# Designing a minibinder for a nuclear transport factor 2 family protein

The target is a nuclear transport factor 2 family protein from a Solirubrobacterales bacterium.

Target sequence: MSEENVNAAMTPPERELIANLQRMFDAYNRGDFDLVGEFVDPDVELVTIDRLTELRGVDEFRAWLEPTTVDTVAAELEQFEVAGNNVLVRHFNRGRGLRSGISHEIHFWAVWTFNEAGLVTRCVGFRDDQEANAREAAGLSE

Starting binder sequence: MTEFGRRLKKKIDEVDAAFKKELKKGNPEIKALYEDLKEVKRLAEEAFADPDPKASLIILQKLAKDLESTENTFKELAAQ

In silico complex, binder last:
Amino acid sequence: MSEENVNAAMTPPERELIANLQRMFDAYNRGDFDLVGEFVDPDVELVTIDRLTELRGVDEFRAWLEPTTVDTVAAELEQFEVAGNNVLVRHFNRGRGLRSGISHEIHFWAVWTFNEAGLVTRCVGFRDDQEANAREAAGLSE
Amino acid sequence: MTEFGRRLKKKIDEVDAAFKKELKKGNPEIKALYEDLKEVKRLAEEAFADPDPKASLIILQKLAKDLESTENTFKELAAQ
Repeated sequence: MSEENVNAAMTPPERELIANLQRMFDAYNRGDFDLVGEFVDPDVELVTIDRLTELRGVDEFRAWLEPTTVDTVAAELEQFEVAGNNVLVRHFNRGRGLRSGISHEIHFWAVWTFNEAGLVTRCVGFRDDQEANAREAAGLSE
Repeated sequence: MTEFGRRLKKKIDEVDAAFKKELKKGNPEIKALYEDLKEVKRLAEEAFADPDPKASLIILQKLAKDLESTENTFKELAAQ
């Protein structure tokens, strides 16, 4: 069976979730972190890749996205899969070391969870080699 | 210092040692990239010294992300 036969075409609500993520990262790519904060629920949770730490609230979420020693020059959303209110995304960030100007290329997975208003309530990050874990967290596999 | 901070400090030291071995070879891109690692180290030391553990946690987590990216870039440059 082709993937098309297994995965039905996305519904309009599923497409809207992806569109919200795309708009949020368009703002991120412009450095408009105040606008980025408008796409998230006030009680948004961010679970970092190490899974030992959670950030909570729009202020901490916004602070997480701001650069420290590596500036993200462009954030691209490469792949999407929707399962209920979860969107699994493969991310590609092109970055630059702030002291060196040396280019960084960073792939990772994230599971983005939305409420019924279409706001992000949770984001869980995974290393690029943890696709299976990310898919499980999104409810896409066993 | 938290367990996360202890693990980060250990990882910074490991990456720093790996850089220093490669710096002996004179690769100018690795020399430049080392300036980013030095900034990660400086900011991590400031966060380790901060008595407010919640304030320092966000910074340390961002530095852990930057350290991983810097290490991966270092490995790519060293493999050329």

All structures and binding outcomes here are computed predictions, with no measurements behind them.

## Helices 2 and 3 near target residues 60 to 70

What happens when binder helix 3 receives I58R, K62H and D66S together? I58 rests against the target's E60, K62 hydrogen-bonds to its A63, E66 and T68, and D66 to its T69 and V70.

Predicted affinity falls sharply, so the starting sequence remains the working design. R58 finds no lasting partner, H62 keeps only the A63 hydrogen bond, and S66 bonds to the target's T68 and T69 but loses V70. A thinner hydrogen-bond network may be responsible, though no single replacement can be blamed.

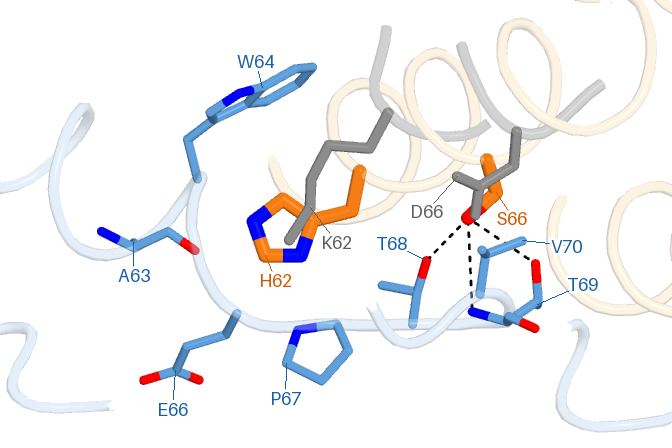
K62H and D66S near target W64 and E66 to V70, with old side chains gray, new ones orange and target residues blue. In every panel, a dashed line is a polar contact in that particular model; the description keeps to bonds found in a majority of the models.

How does E39D fare in binder helix 2? E39 lies against the target's T69 and forms a salt bridge with its R99.

This design is inferior by the score. D39 keeps the salt bridge but loses T69, suggesting that reach matters here as well as charge.

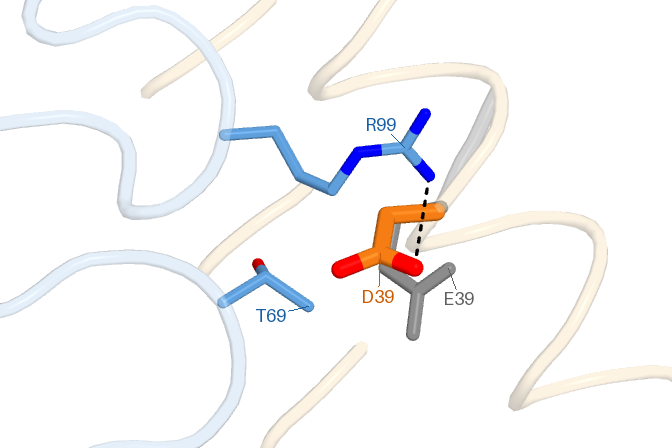
E39D beside target T69 and R99.

What does I58T do, putting a small polar side chain where the binder's isoleucine meets the target's E60?

Predicted affinity is about the same, and the working design stays. T58 has no steady partner, so the E60 contact appears dispensable.

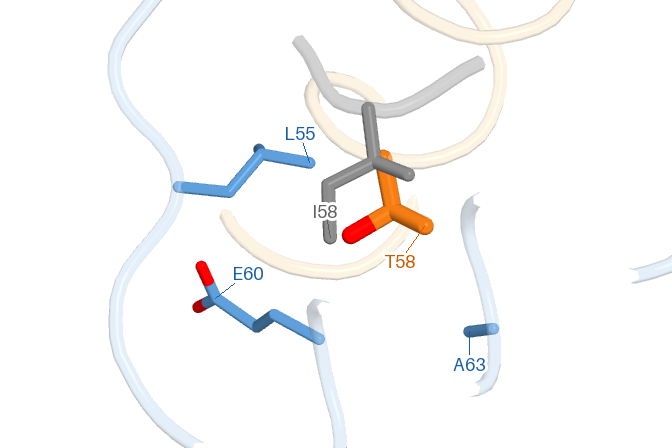
I58T with target L55, E60 and A63.

What follows from L63H, D66T and T73Q in binder helix 3? L63 grazes the target's T68 and T69, D66 bonds to that same loop, and T73 leans on the target's H104.

The combination is predicted to diminish binding greatly. The binder cannot be placed reliably on the target, leaving no new contacts to interpret. Disturbing the aspartate's hydrogen bonds is one possible cause.

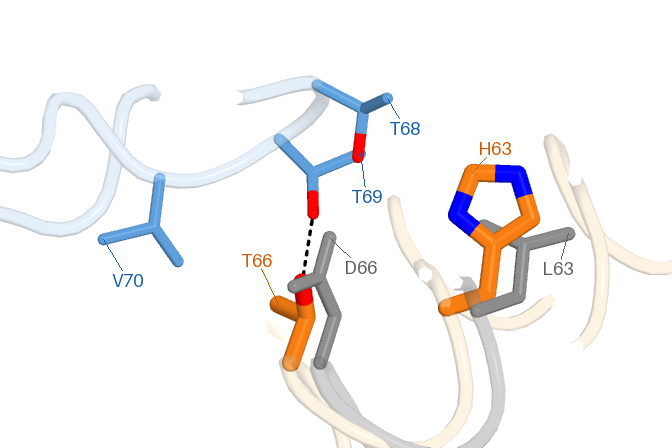
D66T and L63H with target T68, T69 and V70.

## Helix 1 and the target's L52

Does R7M matter, given that the binder's arginine only brushes the target's L52?

Predicted affinity hardly moves, and R7 stays. Methionine is hydrophobic and could suit a leucine neighbor, but its contact is just as marginal.

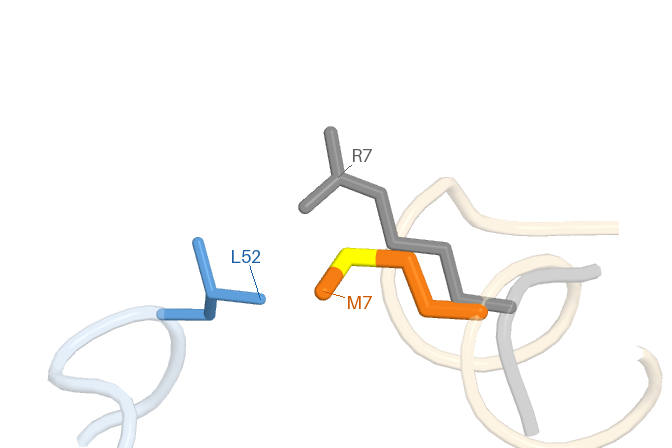
R7M near target L52.

## Helix 2 and the loop around the target's R99

What comes of E29D, A32R and D36E? The binder's E29 and A32 sit against the target's I102, while D36 hydrogen-bonds to the target's R99 and S100 backbone and to its S100 side chain.

The design is comparable by the score and is not adopted. D29 eases away from I102, R32 adds a bond to the S100 backbone, and E36 bonds to the target's S100 and H104 while giving up the backbone bonds. Gains and losses may cancel.

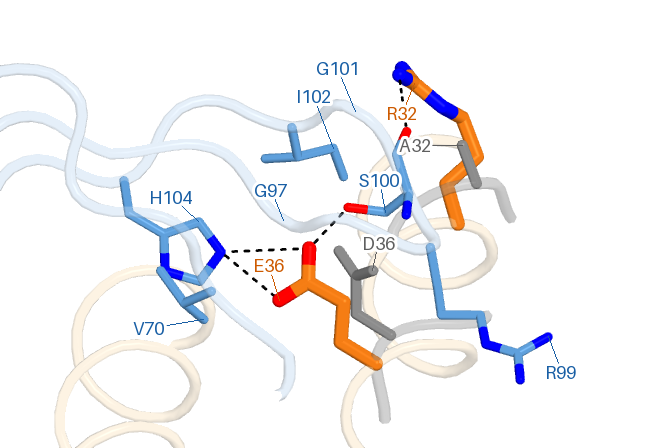
D36E and A32R among target G97, R99, S100, I102 and H104.

And if the binder takes D36S, L43E and L63V? D36 grips the target's loop at R99 and S100, while both leucines lightly touch its T68 and T69.

Predicted affinity decreases steeply, and no dependable bound arrangement emerges. Serine may be a poor stand-in for the charged aspartate, and changing the leucines may unsettle the binder's own helix packing. This round cannot separate those effects.

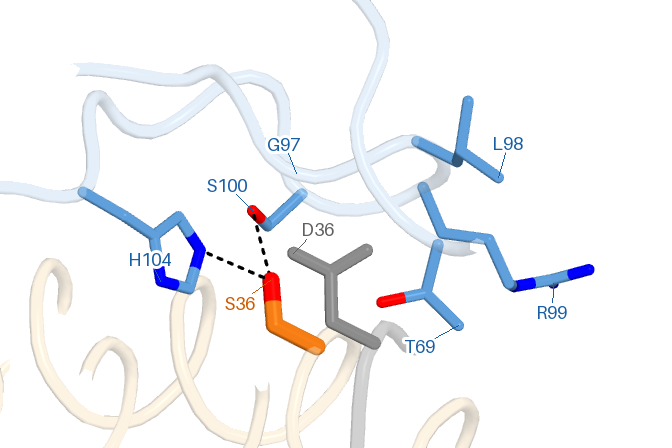
D36S with target T69, G97 to S100 and H104.

What is the effect of E39P, which replaces the binder glutamate contacting the target's T69 and R99?

This is expected to be a much weaker binder. P39 still touches both residues, but the salt bridge is gone, and the binder's E29 and A32 lose the target's I102. Proline lacks a backbone amide hydrogen and probably distorts helix 2.

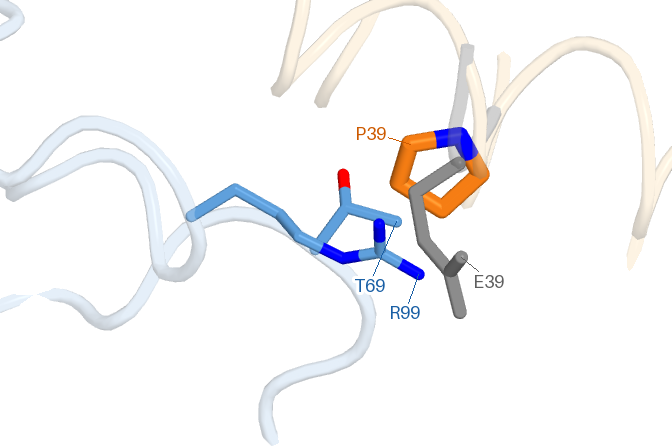
E39P beside target T69 and R99.

## Along helix 3

How do I59M, E68F and N72T act together? The binder's I59 and N72 have no regular target partners, and E68 forms a salt bridge with the target's R127.

Predicted affinity rises, and all three enter the working design. F68 settles against the target's I49 and D50, T72 meets its I106, and M59 skims its T68. The binder's K65 also gains a bond to the target's W64 backbone. Nonpolar contact with the isoleucines plausibly outweighs the lost salt bridge, but the credit belongs to the group.

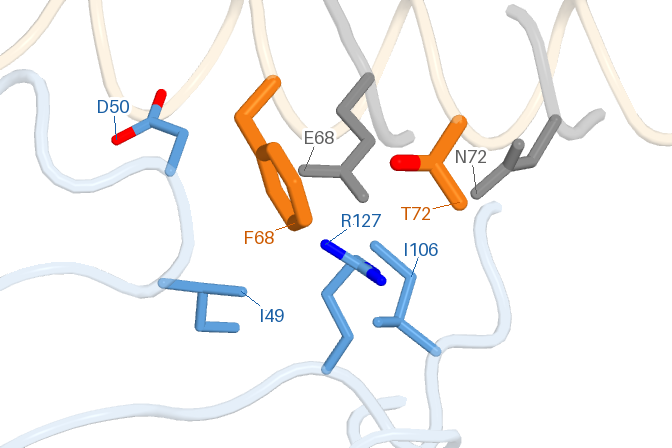
E68F and N72T with target I49, D50, I106 and R127.

What about adding A44V, I58R and T70I? A44, in binder helix 2, has no steady target contact, I58 now just reaches the target's A63, and T70 grazes its V70 and H104.

Predicted affinity stays roughly level, and none is kept. V44 remains unengaged, while R58 presses on A63 and I70 on V70. The binder's K62 loses its bonds to the target's backbone, but the contacts do not clearly explain the tie.

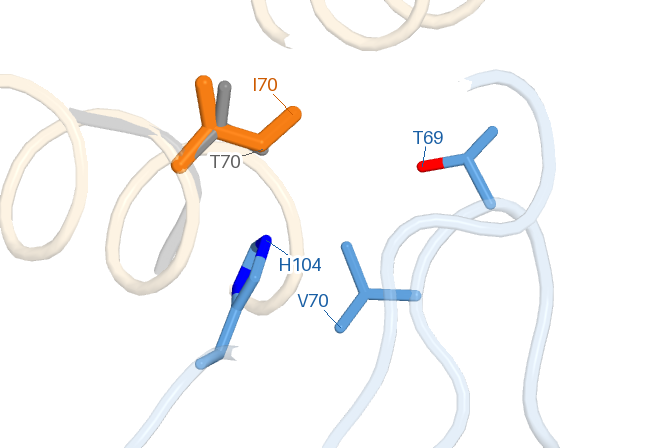
T70I near target T69, V70 and H104.

Does shortening an acidic side chain with E76D change anything? The binder's E76 makes only glancing contact with the target's E105.

By the score the two designs are about equal, so E76 remains. D76 touches E105 just as faintly, consistent with a peripheral position.

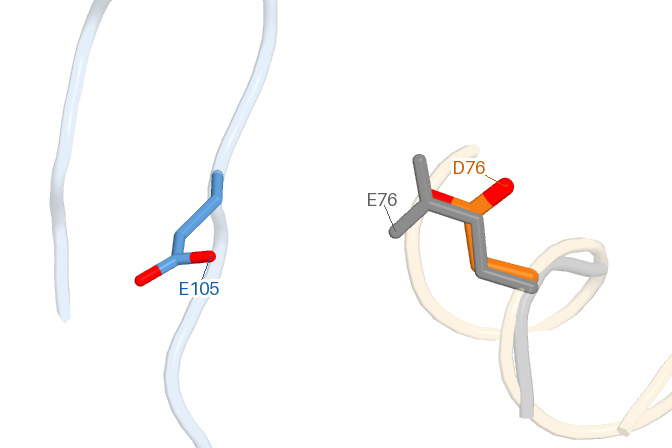
E76D near target E105.

What does I58T do in the present working design, where the binder's isoleucine brushes the target's A63?

This time it is predicted to boost binding, and it is carried forward. T58 itself only brushes A63. Nearby, the binder's Q61 gains a hydrogen bond to the target's T53, D36 contacts the target's R99, and K62 trades its bonds to the target's backbone for contact with W64. The benefit therefore seems indirect, and dependent on the surrounding sequence.

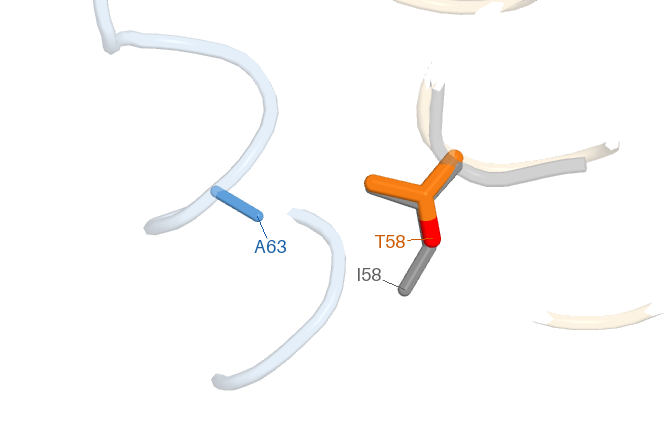
I58T beside target A63.

How does the binder respond to E35R, K62E and D66Y? E35, in helix 2, grazes the target's R99, K62 now forms a salt bridge with the target's E66, and D66 bonds to the target's T69 and V70.

Predicted affinity decreases. R35 lies against R99, E62 bonds to the target's T68, and Y66 reaches its L98 while losing the bonds to T69 and V70. Those losses, along with like charges placed near R99 and E66, could account for the decline.

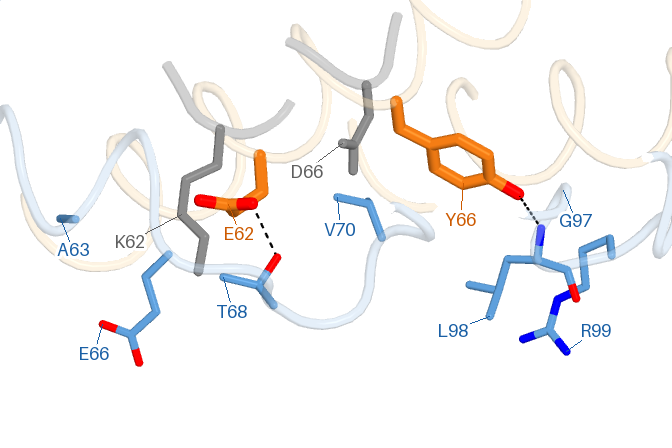
K62E and D66Y among target E66, T68, V70 and L98.

What happens when T73V swaps a hydroxyl for a methyl? The binder's T73 currently both touches and hydrogen-bonds to the target's H104.

Binding is expected to be about as strong, and T73 stays. Valine preserves the contact without the bond, suggesting that shape is enough here.

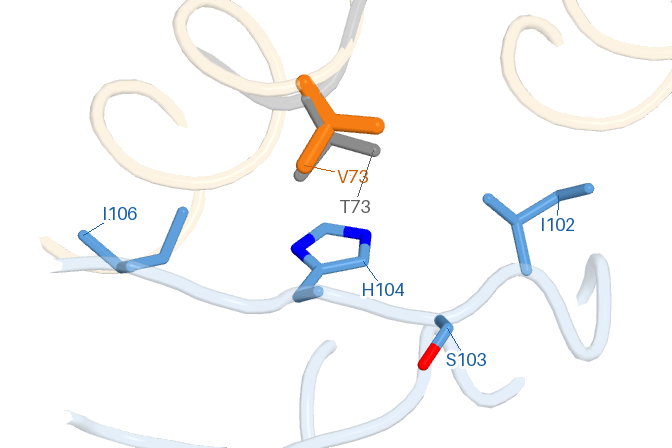
T73V beside target I102, S103, H104 and I106.

## Binder position 61 and the target's T53

Where do F4N, Q61M and D66E lead? F4, in binder helix 1, rests on the target's L52 and T53. Q61 bonds to T53 and touches the target's L55, and D66 holds the target's loop at T69.

The result is expected to be a weaker binder. N4 loses L52, M61 spreads over a patch including the target's L46, L55 and W64 but forfeits the T53 bond, and the new glutamate bonds to the target's T68 and T69. Broader contact may not compensate for the missing aromatic ring and altered hydrogen bonds.

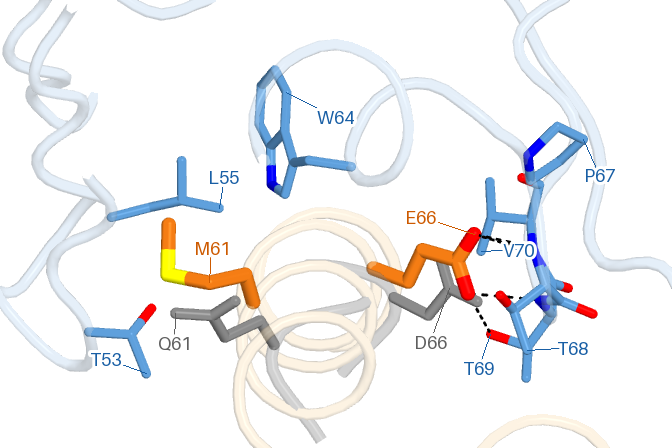
Q61M and D66E with target T53, L55, W64 and P67 to V70.

What does Q61R do alone, replacing the binder glutamine that meets the target's T53 and L55?

Predicted affinity is essentially unchanged, so Q61 stays. R61 keeps those contacts and adds a bond to the target's E54 backbone and a salt bridge with its E60. The cost of ordering arginine and stripping away its water may offset the additions.

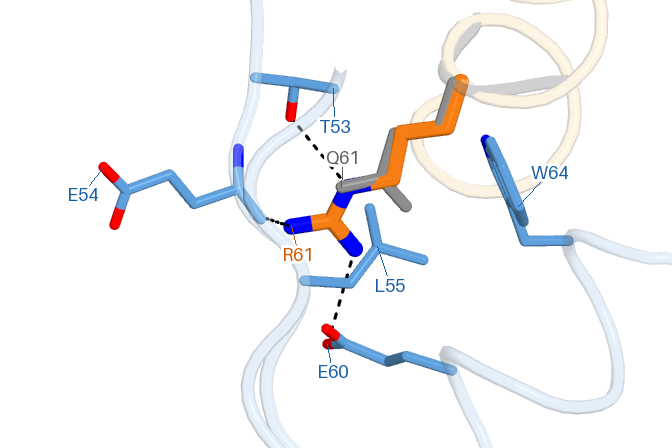
Q61R among target T53, E54, L55, E60 and W64.

And how does Q61R fare alongside N27S and M59L? The binder's N27 sits in a loop with no stable target contact, M59 skims the target's T68, and Q61 bonds to the target's T53.

The design is neither clearly superior nor inferior by the score, and is set aside. R61 repeats its added interactions, S27 stays unengaged and L59 only skims T68, so the accompanying replacements seem to add little.

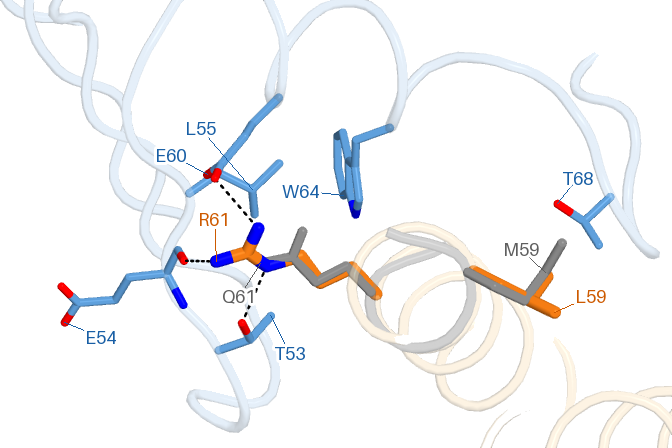
Q61R and M59L with target T53, E54, E60, W64 and T68.

## The whole interface

The best design overall carries I58T, I59M, E68F and N72T. It is far superior to the start by the score, and its interface is modelled with confidence.

Final sequence: MTEFGRRLKKKIDEVDAAFKKELKKGNPEIKALYEDLKEVKRLAEEAFADPDPKASLTMLQKLAKDLFSTETTFKELAAQ

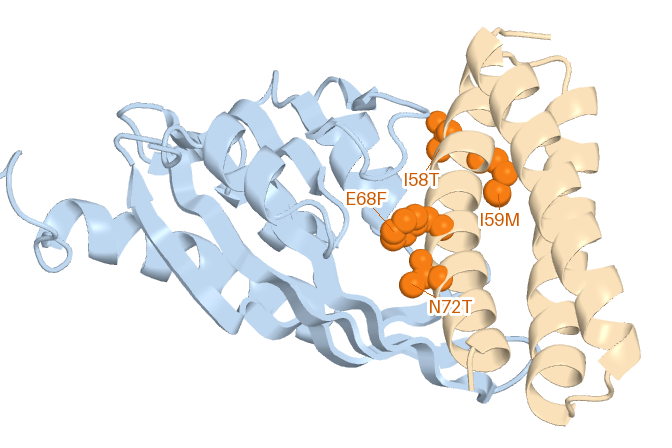
The final complex, with the target pale blue, the binder pale orange and side chains that differ from the start as orange spheres.

The predictions favor acidic binder side chains facing the target's loops: D36 at S100, E39 reaching both T69 and R99, and D66 at T69 and V70. Evidence is most direct for E39, where aspartate and proline each lower predicted affinity. Every round that replaces D66 also lowers it, though always alongside other changes. Position 36 tolerates glutamate in one combination.

Around these, the predictions favor nonpolar contact: binder F68 on target I49 and binder T72 on target I106, introduced together with M59, plus threonine at position 58 in that setting. The best design also retains F4 against the target's L52, A32 and L33 against its I102, and K62 and K65 against its W64. Binder position 61 accepts glutamine or arginine, both bonding to the target's T53, and position 73 accepts threonine or valine.

The predictions argue against shortening E39 or putting proline there and, less certainly, against replacing the binder's K62, L63 or D66. Extra contacts alone do not ensure higher predicted affinity.